Minibinder design against a Nocardia HPt domain-containing protein

The target was an HPt domain-containing protein from Nocardia.

Target sequence: MAQVQQDPASIREQQIAMSALAHTVRGDFKAVTALVDMIQDPDEGVRPAFVIVTLLAEFKKGIDQHDAEELALWFSHEAQALAAQADLT

Starting binder sequence: MSKKSKSIAEKFSEEELIEMASKFIDILEKNLGKEGAKTIIMLILKGLEREDVEEMVEIVSKHTGIPKEFLKVLFELMYEYVQEN

Predicted starting complex, target first:
Amino acid sequence: MAQVQQDPASIREQQIAMSALAHTVRGDFKAVTALVDMIQDPDEGVRPAFVIVTLLAEFKKGIDQHDAEELALWFSHEAQALAAQADLT
Amino acid sequence: MSKKSKSIAEKFSEEELIEMASKFIDILEKNLGKEGAKTIIMLILKGLEREDVEEMVEIVSKHTGIPKEFLKVLFELMYEYVQEN
């Protein structure tokens, strides 16, 4: 029996969430459209629920900790790190 | 009609759940701006369209610790937010 369904969001799912936040804070809304396409394409293997998990968890953590400019930088750093990890897997 | 659930609905009224979910959306606006909040909300709603909403609420609640009844109200307010803004 596979135990993969009990695992948290994949690195790629986390990277998609953090990239969406970073692009949004910087006003790059066209880049977010590409991420929407990824979560809607079943061939990408992205589970939208886990993208949403990552978004909401990061938003809970980000409340009252950073101003908007620092949030954009933090989300960008997280997305870059997660993208590198997703490439290794 | 009925807002009763086993956890958060027993601790909070329907009006309190709506107020809490509205504050969450207000925080999105504060941190992302109005256009940014709408953009992230649209991404969430597009994700919800792909799969069964009840199944997604279960998964999101399990992995975030956010109660299911709060998530349902939040997603409903997100849908209304996009329609009205």

All structures and changes in binding described here were predicted, not measured.

In trial 1, L28I was predicted to tighten binding. This helix 2 position rested against target F59 before and after, so the contacts alone did not explain the gain, though isoleucine's branching may have fitted the ring better. The variant became the current lead.

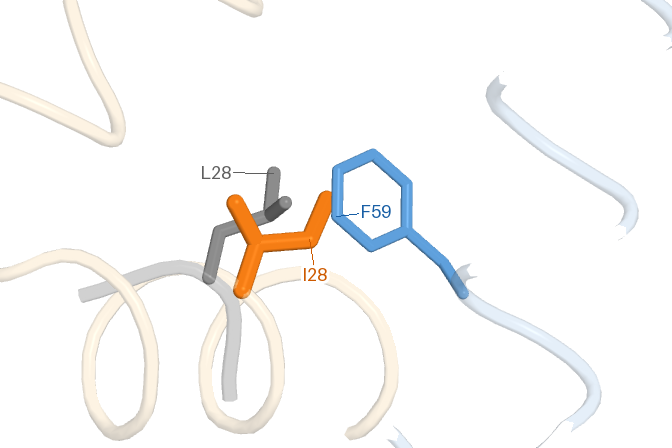
L28I beside target F59, with the old side chain in gray, the new one in orange and the target residue in blue. Dashes in these pictures mark polar contacts in a single prediction; some don't hold up in repeat predictions, and the text doesn't count them.

Trial 2 checked I28E/H63Y in silico, and it looked like a large downgrade. In the current lead, binder I28 touched target F59, and binder H63 on helix 4 touched target F50 and V53. The variant could not be placed reliably on the target. Burying a charge against a phenyl ring may have been costly, but neither mutation was tested alone. Both were dropped.

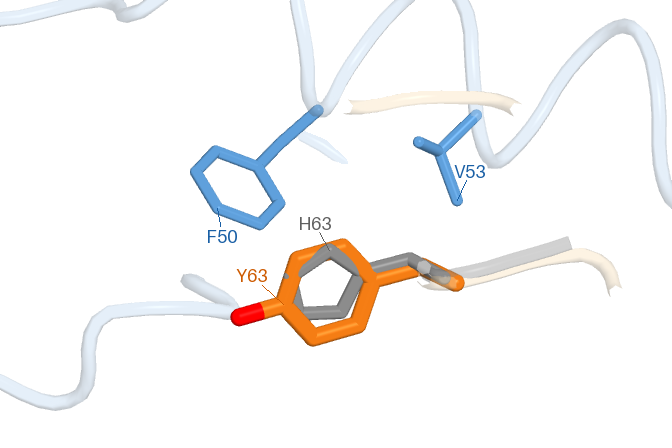
H63Y near target F50 and V53, with the variant laid onto the earlier design's pose.

Applied in trial 3, I66M was predicted to be about neutral for binding. Either hydrophobic side chain at this loop position lay against target L56 and K60, suggesting some tolerance of shape. The current lead kept I66.

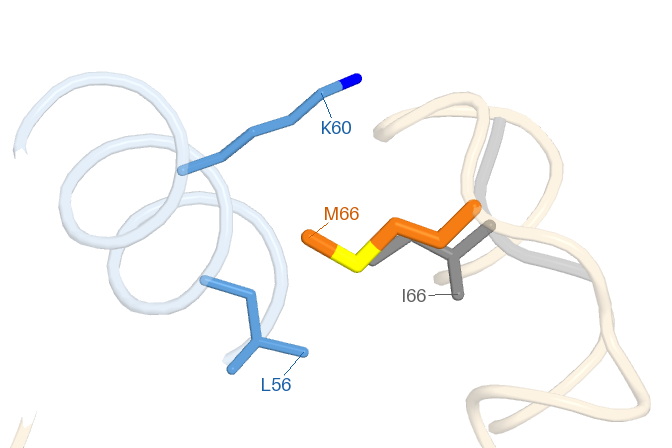
I66M beside target L56 and K60.

The computed verdict on trial 4, I44R/E49P/M78Q, was greatly reduced binding. The binder adopted a different pose. Its residue 44, on helix 3, left target I52 and L55 to meet L82, form a salt bridge with E78 and hydrogen-bond to Q85. Binder residue 49 lost a faint contact with target Q40, while residue 78 on helix 5 grazed target W74 instead of L56. A charge in a hydrophobic patch and a proline in a helix were both plausible causes. None of the mutations was kept.

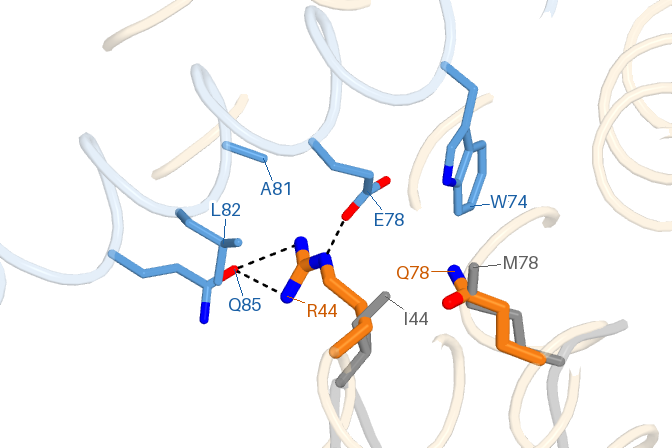
I44R and M78Q with target W74, E78, L82 and Q85, the old binder laid onto the new pose.

In trial 5, I40V/K46L/R50I was predicted to loosen binding greatly. All three sites were on helix 3. Binder V40 no longer reached target A20, while binder L46 retained target V36 and Q40. Replacing binder R50 removed its contact with target P42 and its hydrogen bonds to the backbone of target I39 and V46, which an isoleucine side chain cannot make. Packing around target I52 and L55 also changed. The lost bonds probably mattered, though their share was not isolated. The current lead stood.

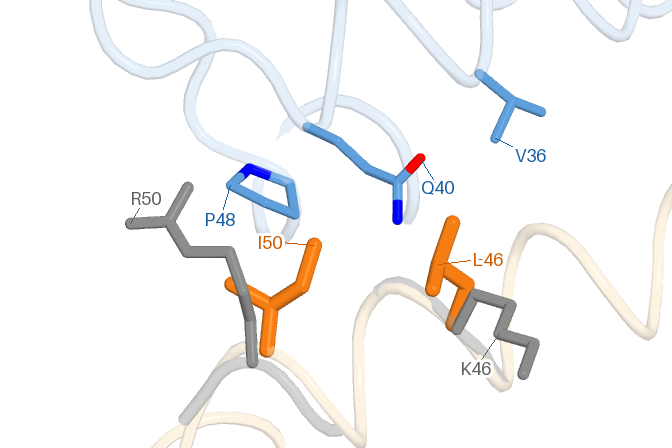
R50I and K46L with target V36, Q40 and P48, the old binder laid onto the new pose.

Trial 6 modelled V60L, which looked like a downgrade. On binder helix 4, valine had touched target A49, I52 and V53. The longer leucine kept the latter two but exchanged A49 for L56, perhaps fitting less snugly. It was not adopted.

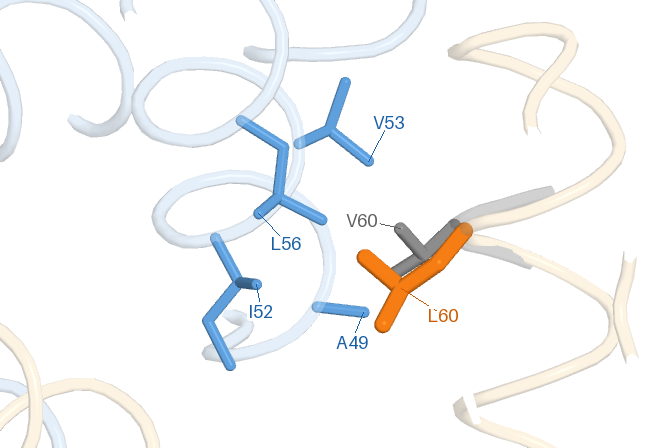
V60L among target A49, I52, V53 and L56.

Applied in trial 7, V60N was predicted to be detrimental to binding. Asparagine hydrogen-bonded to the backbone of target V53 and touched V53 and L56, but gave up A49 and I52. Binder M56 picked up a contact with target I52. Since both replacements lost target A49, compact valine seemed better matched to this spot, and it stayed.

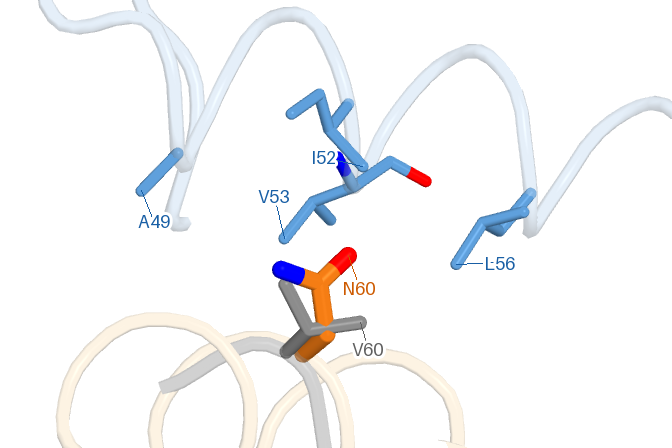
V60N with target A49, I52, V53 and L56, the old binder laid onto the new pose.

The predicted verdict on trial 8, H63D, was sharply reduced binding. Aspartate still met target V53 but no longer F50. Exchanging a ring for a short, charged group likely cost aromatic packing and left a carboxylate on a nonpolar surface. The current lead kept H63.

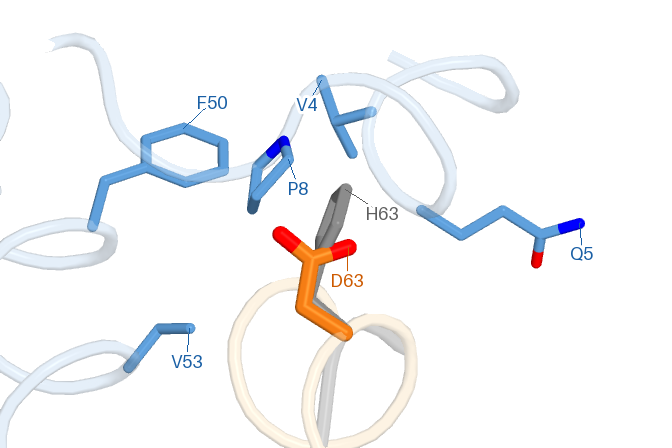
H63D with target P8, F50 and V53, the old binder laid onto the new pose.

In trial 9, I59E was predicted to loosen binding. Isoleucine on binder helix 4 had covered target A49 and F50, whereas glutamate only brushed them, again suggesting that this patch preferred nonpolar packing to charge. The mutation was discarded.

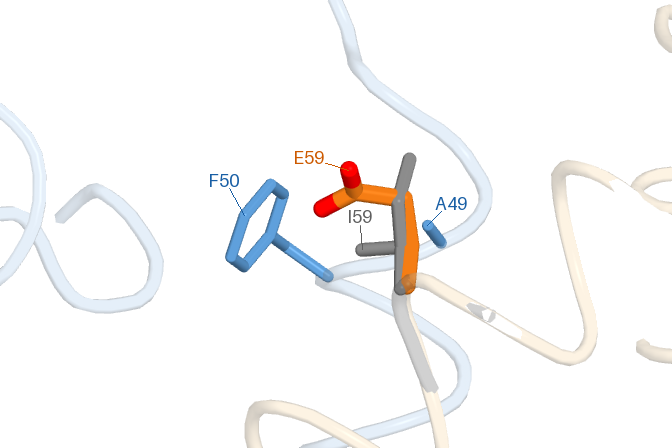
I59E with target A49 and F50, the old binder laid onto the new pose.

Trial 10 checked I28W/I59L/H63Y in silico, and it looked like a major downgrade. Binder W28 reached target L56 as well as F59, but binder I40 lost its own contact with F59. Binder L59 kept target A49 and lost F50, while binder Y63 retained target F50 and V53. Tryptophan may have crowded its neighbours, though no single mutation could be blamed. The current lead was unchanged.

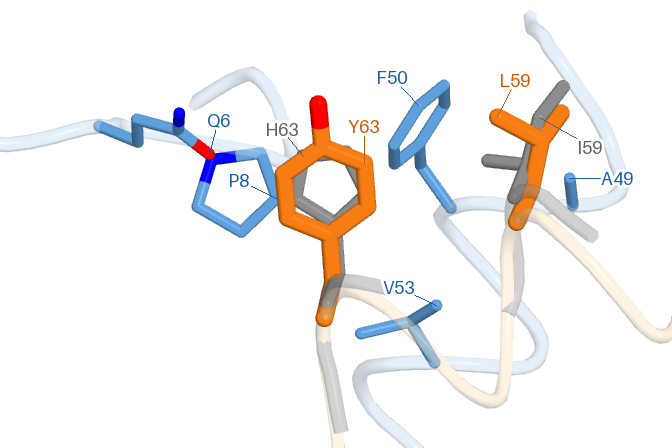
H63Y and I59L near target P8, A49, F50 and V53.

Applied in trial 11, I40V/R50Q/L74M was predicted to be highly detrimental. Binder V40 again lost target A20. Binder Q50, polar but shorter than arginine, lost target P42 and the backbone hydrogen bonds, and binder K46 lost target Q40. A new contact between M74 on binder helix 5 and target L56 apparently did not compensate. As in trial 5, the effects at positions 40 and 50 could not be separated, and nothing was kept.

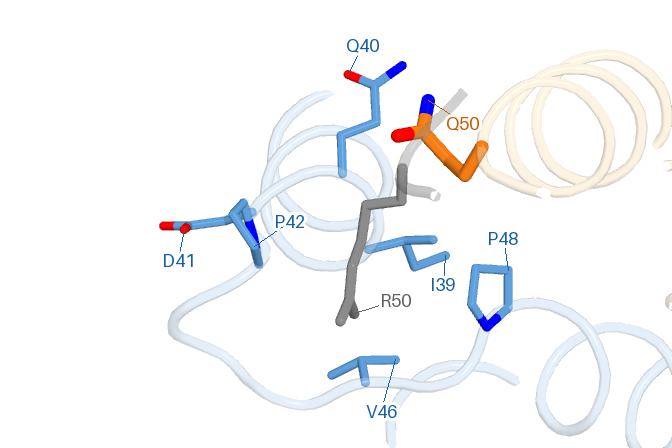
R50Q near target I39, Q40, P42, V46 and P48.

The computed verdict on trial 12, I40L, was greatly reduced binding. Isoleucine had touched target A20, L21, T24 and F59. Leucine exchanged A20 and T24 for L55, and binder F24 lost target F59. Because the two side chains are isomers, shape seemed to matter here beyond size or hydrophobicity. The current lead kept I40.

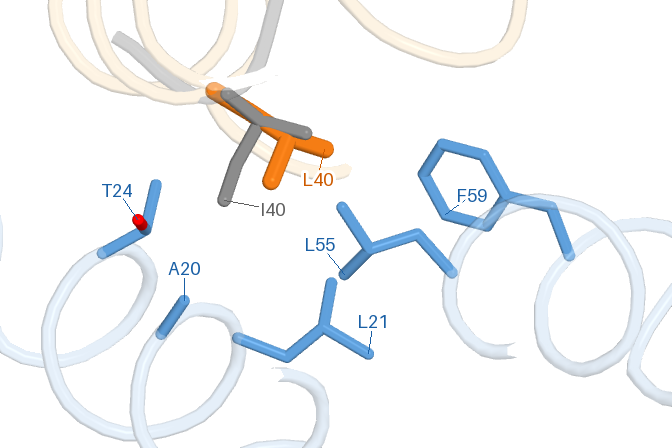
I40L among target A20, L21, T24, L55 and F59.

In trial 13, S7K/I27F/T39A was predicted to tighten binding. On helix 2, binder I27 had only grazed target I63, whereas F27 spread across target F59, G62 and I63. Binder A39 on helix 3 kept target F29 but lost V32, and position 7 on helix 1 had no persistent target contact either way. The broad ring, lying over a glycine that left it room, was the likeliest contributor but was not tested alone. All three mutations entered the current lead.

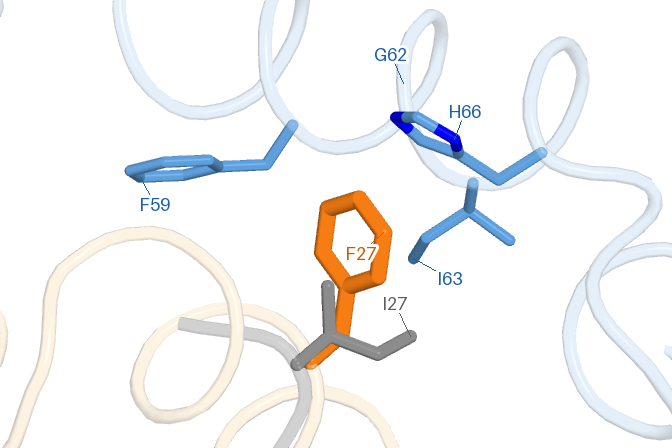
I27F with target F59, G62, I63 and H66, the old binder laid onto the new pose.

Trial 14 modelled P67S, which looked like a wash. Neither residue at this binder loop position held a consistent target contact at that stage, which probably explained the indifference. Proline stayed.

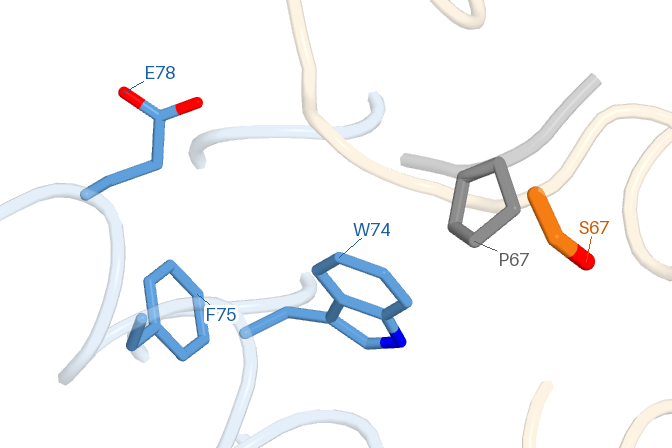
P67S with target W74, F75 and E78.

Applied in trial 15, L43W was predicted to be severely detrimental to binding. Leucine on binder helix 3 had nestled against target V36 and I39, and with tryptophan no dependable binding pose emerged. The indole was probably too bulky, although there were no new contacts to confirm this. The current lead kept L43.

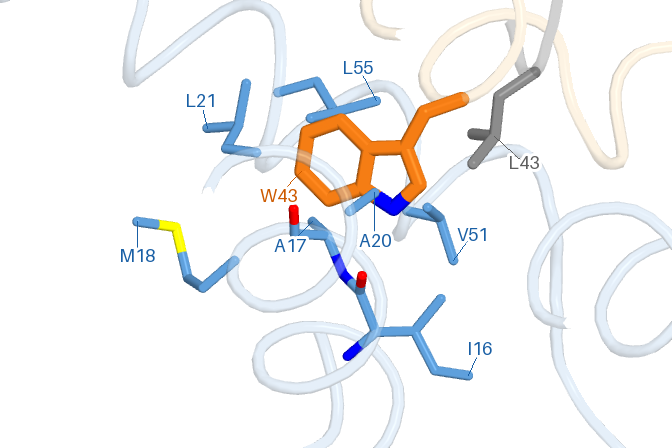
L43W near target A17, A20, L21, V51 and L55, with the variant laid onto the earlier design's pose.

The predicted verdict on trial 16, M56V/T64V, was improved binding. On helix 4, binder residue 56 moved from target P48 and A49 to A49 and I52. Binder residue 64 traded target V53 and a backbone hydrogen bond with K60 for packing against A57 and K60. Elsewhere, binder M20 gained target L71, binder L43 gained target L55, and binder E49 hydrogen-bonded to target Q40, while binder I59, V60 and H63 lost some packing. The compact valines may together have let the binder settle differently, and both were carried forward.

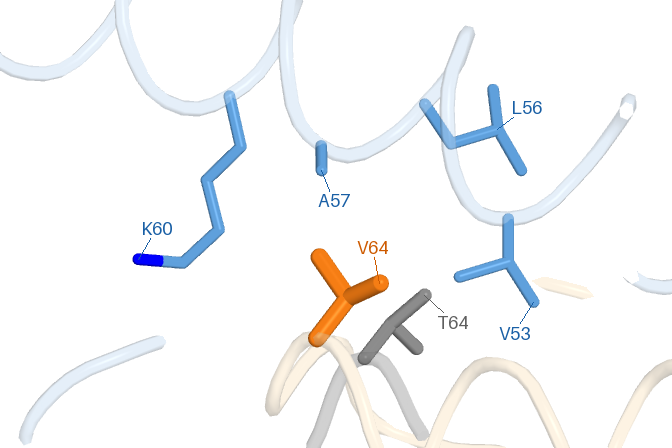
T64V near target V53, L56, A57 and K60.

The best design overall carried S7K/I27F/L28I/T39A/M56V/T64V and was predicted to bind far better than the starting binder, with a confidently modelled interface.

Final binder sequence: MSKKSKKIAEKFSEEELIEMASKFIDFIEKNLGKEGAKAIIMLILKGLEREDVEEVVEIVSKHVGIPKEFLKVLFELMYEYVQEN

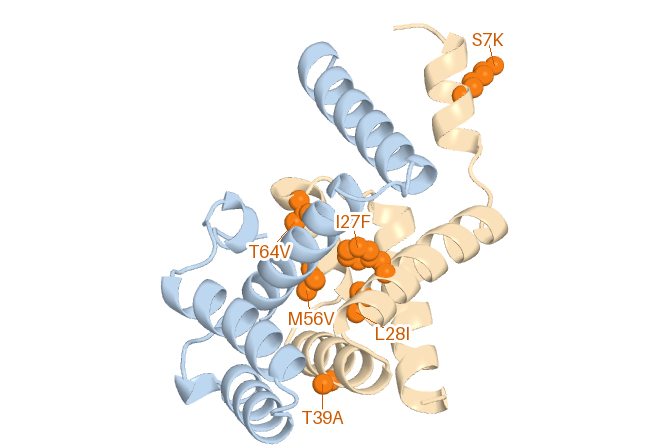
The whole final complex, with the target in pale blue, the binder in pale orange and side chains that differ from the start as orange spheres.

Overall, the predictions favored a closely fitted hydrophobic face on binder helices 2 to 4. Around target F59, they favored isoleucine at binder positions 28 and 40 and, as part of a combined change, an aromatic ring at 27. Binder L43 and I44 supplied medium-sized aliphatic groups for target V36, I39, I52 and L55, while binder R50 supplied a long hydrogen-bond donor for the target backbone, though positions 44 and 50 were only changed alongside others. Along target A49 to K60, the preferred binder residues were valine at 60, isoleucine at 59, histidine at 63 and, as a pair, valines at 56 and 64. Binder loop positions 66 and 67 tolerated the replacements tried.

The predictions argued against acidic residues at binder positions 59 and 63, tryptophan at 43, asparagine at 60, and even a conservative change to leucine at 40 or 60. Less directly, they also disfavored charge at 28 or 44, extra bulk at 28 or 63, and shortening I40 or R50.